# Reading a minibinder's interface with GABARAPL2

The binder covers a surface of gamma-aminobutyric acid receptor-associated protein-like 2 (GABARAPL2) where a strand runs beside a helix, with hydrophobic side chains bordered by charged ones.

Target sequence: MKWMFKEDHSLEHRCVESAKIRNKYPDRVPVIVEKVSGSQIVDIDKRKYLVPSDITVAQFMWIIRKRIQLPSEKAIFLFVDKTVPQSSLTMGQLYEKEKDEDGFLYVAYSGENTFGY

Starting 68-residue minibinder: PLEGLSPHERRAYRRMERFDRRVNRLFAVLFRRDRARDPEAAVDIDAAIPVYRVAMRFERRMRRRLAQ

In silico complex, binder last:
Amino acid sequence: MKWMFKEDHSLEHRCVESAKIRNKYPDRVPVIVEKVSGSQIVDIDKRKYLVPSDITVAQFMWIIRKRIQLPSEKAIFLFVDKTVPQSSLTMGQLYEKEKDEDGFLYVAYSGENTFGY
Amino acid sequence: PLEGLSPHERRAYRRMERFDRRVNRLFAVLFRRDRARDPEAAVDIDAAIPVYRVAMRFERRMRRRLAQ
């Protein structure tokens, strides 16, 4: 998957930014949320999020659904490293397990739960 | 749709819809500040957590009533 946040910012810039967030907000994890390329779902209006480390993936998913204002009948799927994360994990647990080398956790969303993404 | 529902179910459904609209309006207000800010500024979702908790409690209550 092609991350626009990585296209727009150098690795060094991303590392500096995530470190600033972690230092200033130790109870938050920095998360990038982007639509899966080619998905028909609406684009999210903001991609960078501070997420309390003690909320669950399920809570985070619900809030993201509200952020993108999907009709209640539309499906949305969240992916980390091409897999669906366990909804009972805390975001802090997910962050430590799956964070990128730049210190951000990357979350993709799609309207489809199809093969390989 | 609504037309297959009993009067009890219709009232519960309408309550859930009104509550959902209130939740969405509150989220629109919370997120309006973020939308007006620098596009590169991070969105802190901590303020949305209390709203999530209230919404989940309400939805559980309504689902329980619909199951009766």

Every structure and binding outcome here is predicted by modelling, not measured. Each candidate is built on the best design so far, the incumbent, and compared with it. Edited residues belong to the binder, and the partners they touch belong to the target.

## The connecting loop and its flanking helices

Binder Asp44 lies against Leu50 and salt-bridges Arg28, while Val51 has no steady partner. True or false: aspartate 44 to serine with valine 51 to isoleucine changes binding very little?

False; predicted binding improves, and both edits carry forward. Ser44 only grazes Leu50 and Ile51 makes no lasting contact, so the contacts do not explain the gain.

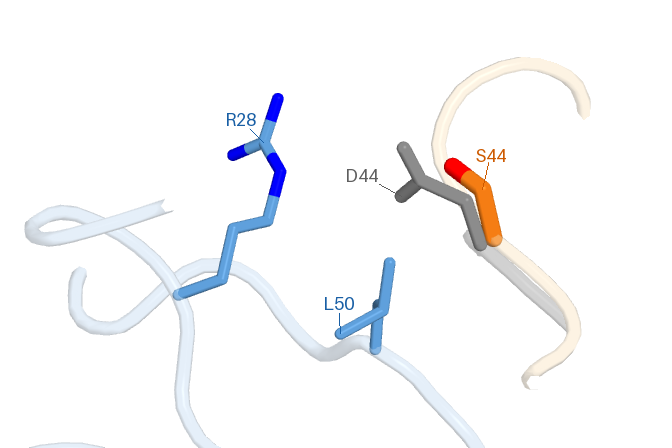
Aspartate 44 to serine, with the old side chain gray, the new one orange, and target Arg28 and Leu50 blue. The close-ups each come from a single predicted structure, whose polar contacts are dashed; the discussion ignores those that don't recur across predictions.

Binder Asn24 and Arg37 hydrogen-bond to Lys66 and Lys46 respectively, while Tyr52 and Ala55 rest on Trp62. Would asparagine 24 to tryptophan, arginine 37 to tryptophan, tyrosine 52 to phenylalanine and alanine 55 to tyrosine boost affinity?

No; predicted affinity drops sharply. No reliable bound arrangement emerges, perhaps because of the added bulk.

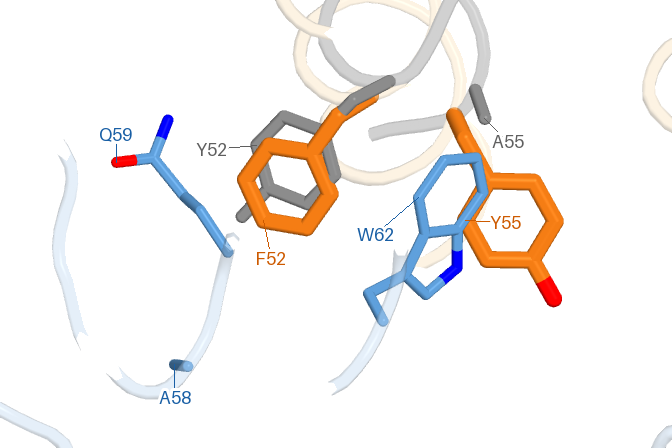
Tyrosine 52 to phenylalanine and alanine 55 to tyrosine, near target Gln59 and Trp62.

Binder Phe31 leans on Lys66 and Arg67. Does phenylalanine 31 to arginine improve or worsen binding?

It improves predicted binding and is kept. Arg31 lies against Asp45, Arg67 and Gln69, hydrogen-bonding to Gln69 and the backbone of Lys66 and Arg67. This polar patch probably suits a flexible hydrogen-bond donor better than a ring.

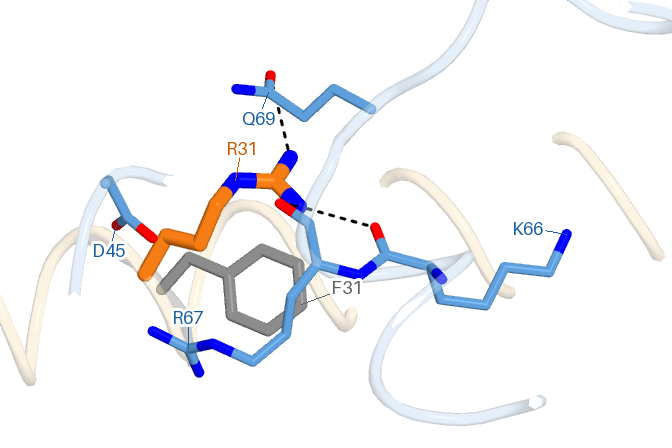
Phenylalanine 31 to arginine, among target Asp45, Lys66, Arg67 and Gln69.

## Around the hydrophobic center

Binder Phe27 and Ala55 touch Trp62, Glu40 bonds to Lys48, and Ile45 nestles among Tyr49, Val51, Pro52 and Ile63. How should phenylalanine 27 to tyrosine, glutamate 40 to aspartate, isoleucine 45 to tryptophan and alanine 55 to leucine together rank?

Far below the incumbent in predicted binding, with no dependable placement. Trp45 may overfill its pocket, though its effect is not isolated.

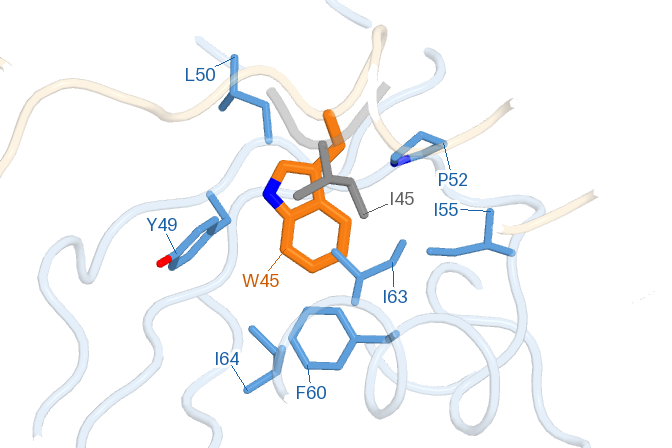
Isoleucine 45 to tryptophan, near target Tyr49, Pro52, Phe60 and Ile63.

Binder Phe27 sits against Trp62, Lys66 and Arg67. Does phenylalanine 27 to tryptophan alone hurt or help?

It greatly hurts predicted binding, and the complex becomes uncertain. The space along the target helix probably cannot take a larger ring.

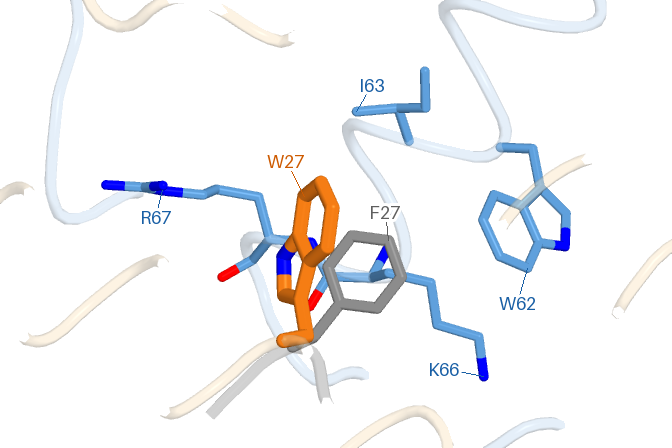
Phenylalanine 27 to tryptophan, beside target Trp62, Ile63, Lys66 and Arg67.

Binder Arg31 bonds to Gln69, Ile45 fills the pocket by Tyr49, Asp46 pairs with Arg28, and Tyr52 covers Gln59 and Trp62. True or false: arginine 31 to tyrosine, isoleucine 45 to leucine, aspartate 46 to phenylalanine and tyrosine 52 to lysine change binding very little?

False; modelled binding deteriorates severely, leaving no trustworthy structure. Disturbing polar and hydrophobic contacts together may remove too much support.

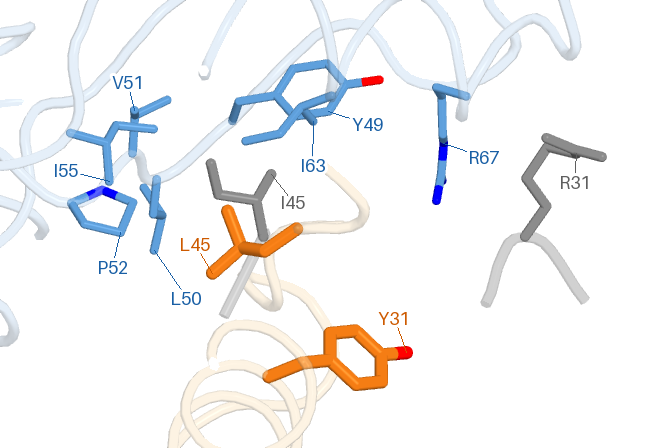
Isoleucine 45 to leucine and arginine 31 to tyrosine, with target Tyr49, Ile63 and Arg67.

Binder Phe27 meets Trp62, Arg35 grazes Asp45 and Lys46, Glu40 bonds to Lys48, and Ala48 touches Ile63. Would phenylalanine 27 to tyrosine, arginine 35 to leucine, glutamate 40 to aspartate and alanine 48 to valine raise affinity?

No; computed affinity falls steeply, and the binder cannot be placed reliably. Crowding at positions 27 and 48 is one possible cause.

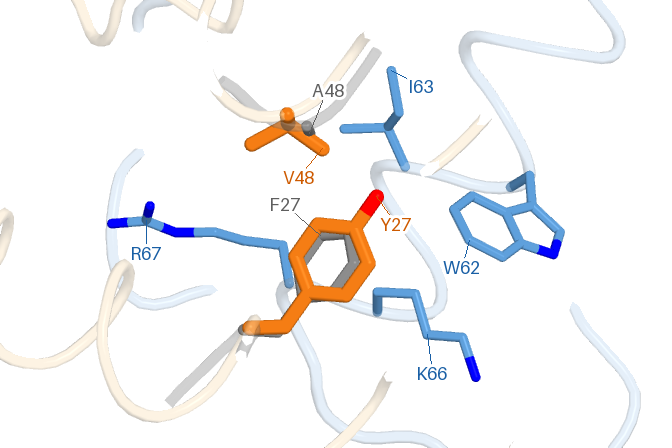
Phenylalanine 27 to tyrosine and alanine 48 to valine, near target Trp62 and Ile63.

## The polar rim and the strand edge

Binder Arg31 bonds to Lys66, Arg67 and Gln69, Asp38 brushes Lys46, and Leu26 and Arg53 lack steady partners. Do leucine 26 to alanine, arginine 31 to lysine, aspartate 38 to glycine and arginine 53 to histidine improve or worsen binding?

They improve predicted binding, and all four carry forward. Lys31 keeps the bonds to Gln69 and the Arg67 backbone, Gly38 makes a backbone hydrogen bond to Lys46, His53 grazes Gln59, and Ala26 stays clear. Binder Asn24 also gains a bond to Gln69. Glycine may help the loop settle, but no single edit can be credited.

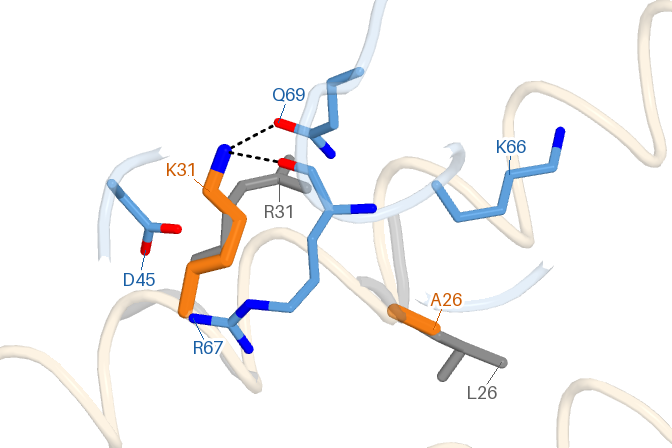
Arginine 31 to lysine and leucine 26 to alanine, with target Asp45, Arg67 and Gln69.

Binder Asp34 salt-bridges Arg67, and Glu59 skims Trp62. Where does aspartate 34 to leucine with glutamate 59 to glutamine rank?

Far below the incumbent, by prediction. Neither new residue holds a contact, and binder Phe27 loses its packing on Arg67 while Lys31 loses its bond there. The salt bridge may position that arginine for its other partners.

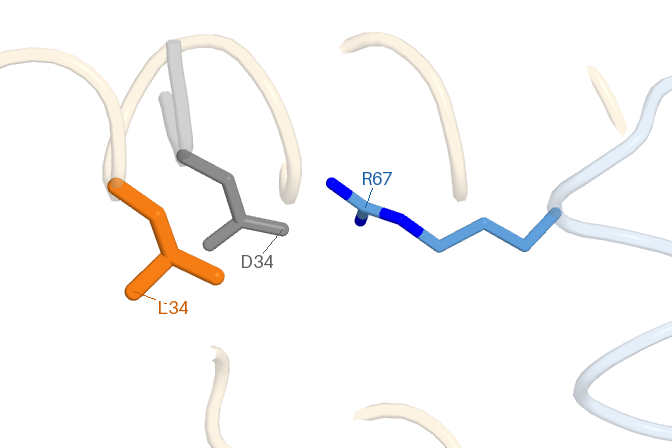
Aspartate 34 to leucine, beside target Arg67.

Binder Leu30 brushes Arg67, and Ala42 rests on Lys48 and Leu50. Does leucine 30 to arginine with alanine 42 to glycine hurt or help?

It hurts predicted binding. Arg30 finds no steady partner, Gly42 scarcely reaches the strand, and binder Ile45 loses its backbone bond to Leu50. Removing the methyl group plausibly loosens the loop.

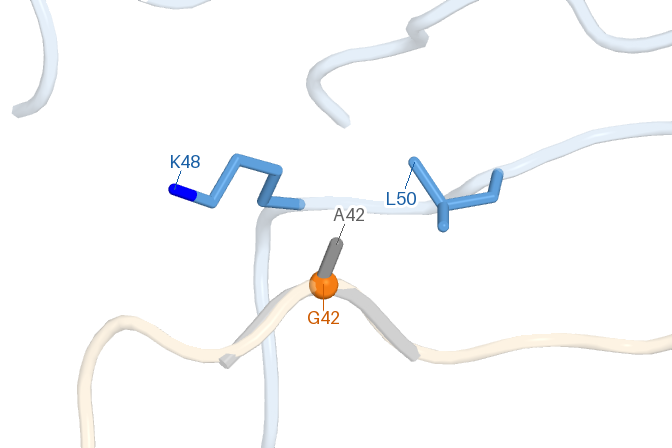
Alanine 42 to glycine, beside target Lys48 and Leu50.

Binder Lys31 and Asp34 hold Arg67, Gly38 bonds to Lys46, and Val43 touches Lys46 and Tyr49 while pairing with the strand's backbone. True or false: lysine 31 to asparagine, aspartate 34 to glutamine, glycine 38 to tryptophan and valine 43 to glutamine change binding very little?

False; predicted binding deteriorates greatly, with no convincing complex. Lost charges and a polar group in a hydrophobic site could both contribute.

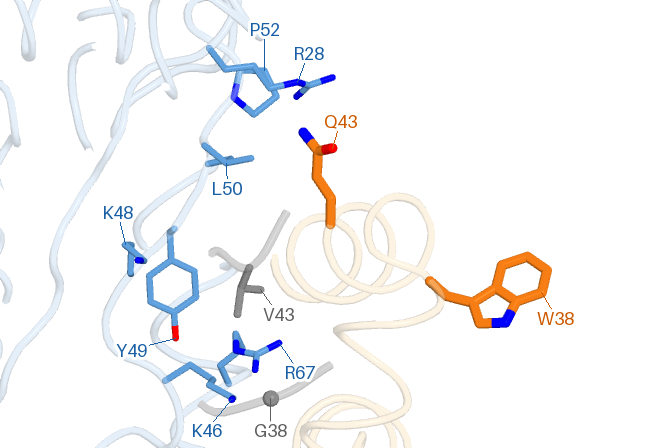
Valine 43 to glutamine and glycine 38 to tryptophan, laid onto the incumbent's pose near target Lys46 and Tyr49.

## The helical faces and their margins

Binder Leu30 grazes Arg67, Ile49 covers Pro52 and Ile55, His53 skims Gln59, and Ala55 meets Trp62. Would leucine 30 to glutamine, isoleucine 49 to histidine, histidine 53 to serine and alanine 55 to glycine boost affinity?

No; expected affinity falls sharply. Of the new residues, only Gly55 keeps even a faint contact, with Trp62. Target Arg28 trades its salt bridge for hydrogen bonds to the loop. Lost hydrophobic packing probably unseats the second helix.

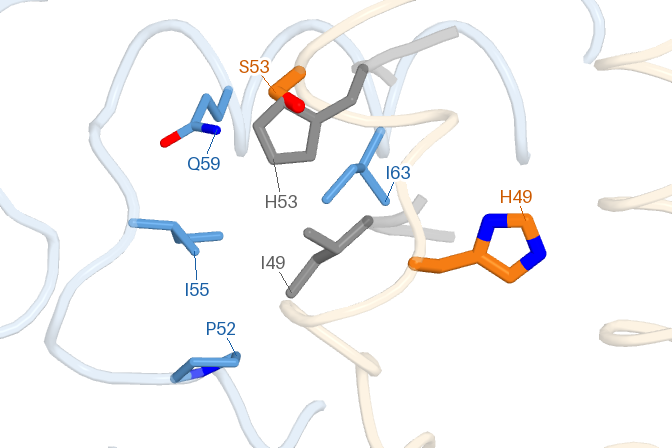
Isoleucine 49 to histidine and histidine 53 to serine, near target Pro52, Ile55 and Gln59.

Binder Tyr52 lies across Gln59 and Trp62. Does tyrosine 52 to valine improve or worsen binding?

It worsens modelled binding. Val52 keeps both partners and adds Ile63, and hydrogen bonds appear elsewhere, but binder Ile45 loses its backbone bond to Leu50. A broad ring may cover this surface better.

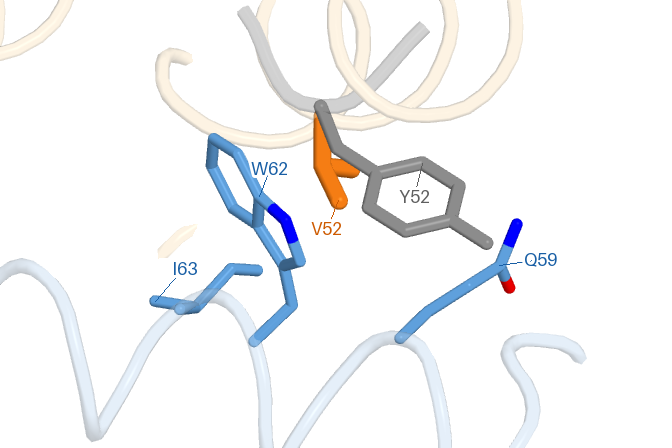
Tyrosine 52 to valine, beside target Gln59, Trp62 and Ile63.

Binder Ala48 touches Ile63. How should alanine 48 to isoleucine rank against the incumbent?

Far below it in predicted binding. Ile48 still touches Ile63, but binder Phe27 loses that partner and binder Ile45 loses Tyr49. The larger side chain seems to wedge its neighbors away.

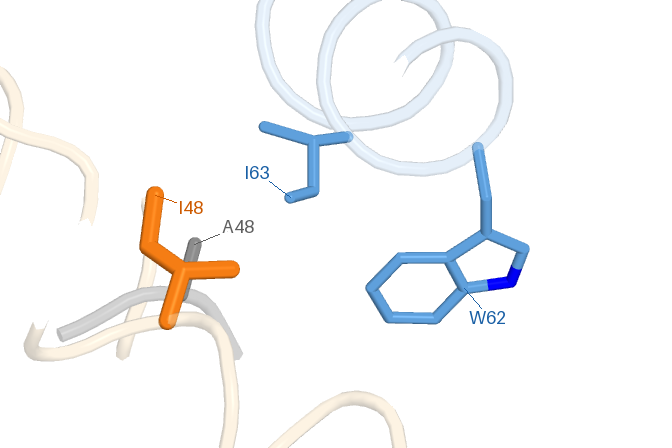
Alanine 48 to isoleucine, beside target Trp62 and Ile63.

Binder Asn24 bonds to Gln69, Lys31 bonds to Arg67 and Gln69, Ser44 brushes Leu50, and Ile51 brushes Trp62. Do asparagine 24 to glutamine, lysine 31 to tyrosine, serine 44 to valine and isoleucine 51 to tyrosine hurt or help?

They hurt predicted binding badly. Val44 settles on Leu50 and Tyr51 on Trp62, but Gln24 only grazes Gln69 and Tyr31 retains just Asp45. The added packing apparently cannot repay the lost hydrogen bonds.

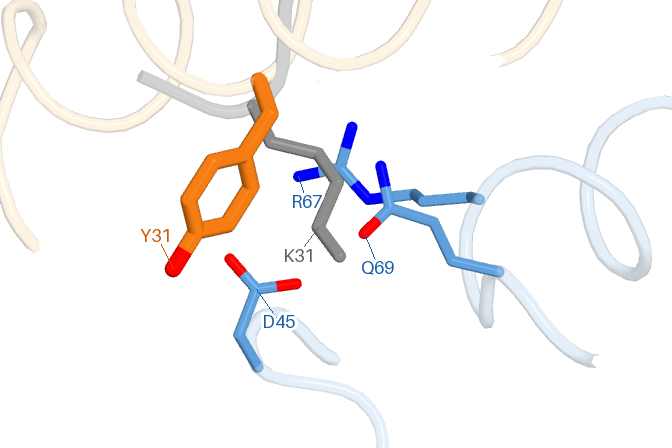
Lysine 31 to tyrosine, among target Asp45, Arg67 and Gln69.

Binder Asp20 salt-bridges Lys66, Ala28 skims Gln69, Leu30 skims Arg67, and Glu40 bonds to Lys48. True or false: aspartate 20 to glutamate, alanine 28 to glutamine, leucine 30 to proline and glutamate 40 to alanine change binding very little?

False; computed binding deteriorates sharply, without a credible bound structure. Proline may disrupt the first helix, though the other edits could share the blame.

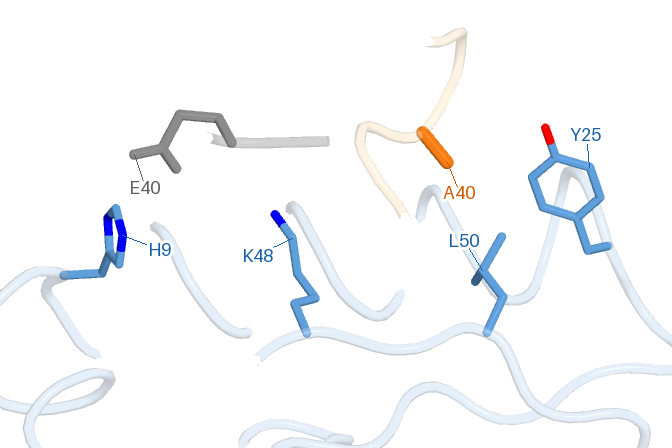
Glutamate 40 to alanine, laid onto the incumbent's pose near target His9 and Lys48.

## The whole interface

The best design, predicted to bind far better than the start, carries Ala26, Lys31, Gly38, Ser44, Ile51 and His53.

Final sequence: PLEGLSPHERRAYRRMERFDRRVNRAFAVLKRRDRARGPEAAVSIDAAIPIYHVAMRFERRMRRRLAQ

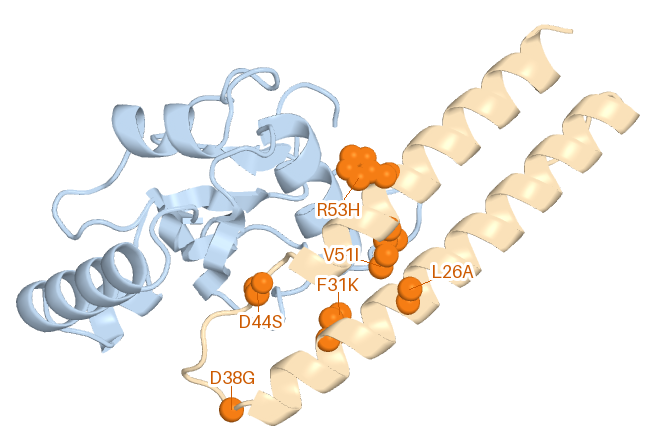
The final complex, with the target pale blue, the binder pale orange, and side chains that differ from the start as orange spheres.

The predictions favor a binder loop that pairs its backbone with the target strand at Lys48 and Leu50, presenting modest hydrophobic side chains at 42, 43 and 45. On the binder's helices, they favor phenylalanine at 27 and tyrosine at 52 against target Trp62, a small alanine at 48 against Ile63, and a hydrophobic residue at 49 over Pro52 and Ile55.

At the rim, they favor lysine or arginine at binder position 31, with aspartates at 20, 34 and 46 facing target Lys66, Arg67 and Arg28. Single edits support the preferences at 27, 31, 48 and 52; the rest are inferred from contacts and combined edits. The predictions argue against extra bulk at 27 or 48, an aromatic ring at 31 and a small side chain at 52, and probably against losing the charge at 34 or placing proline within the first helix.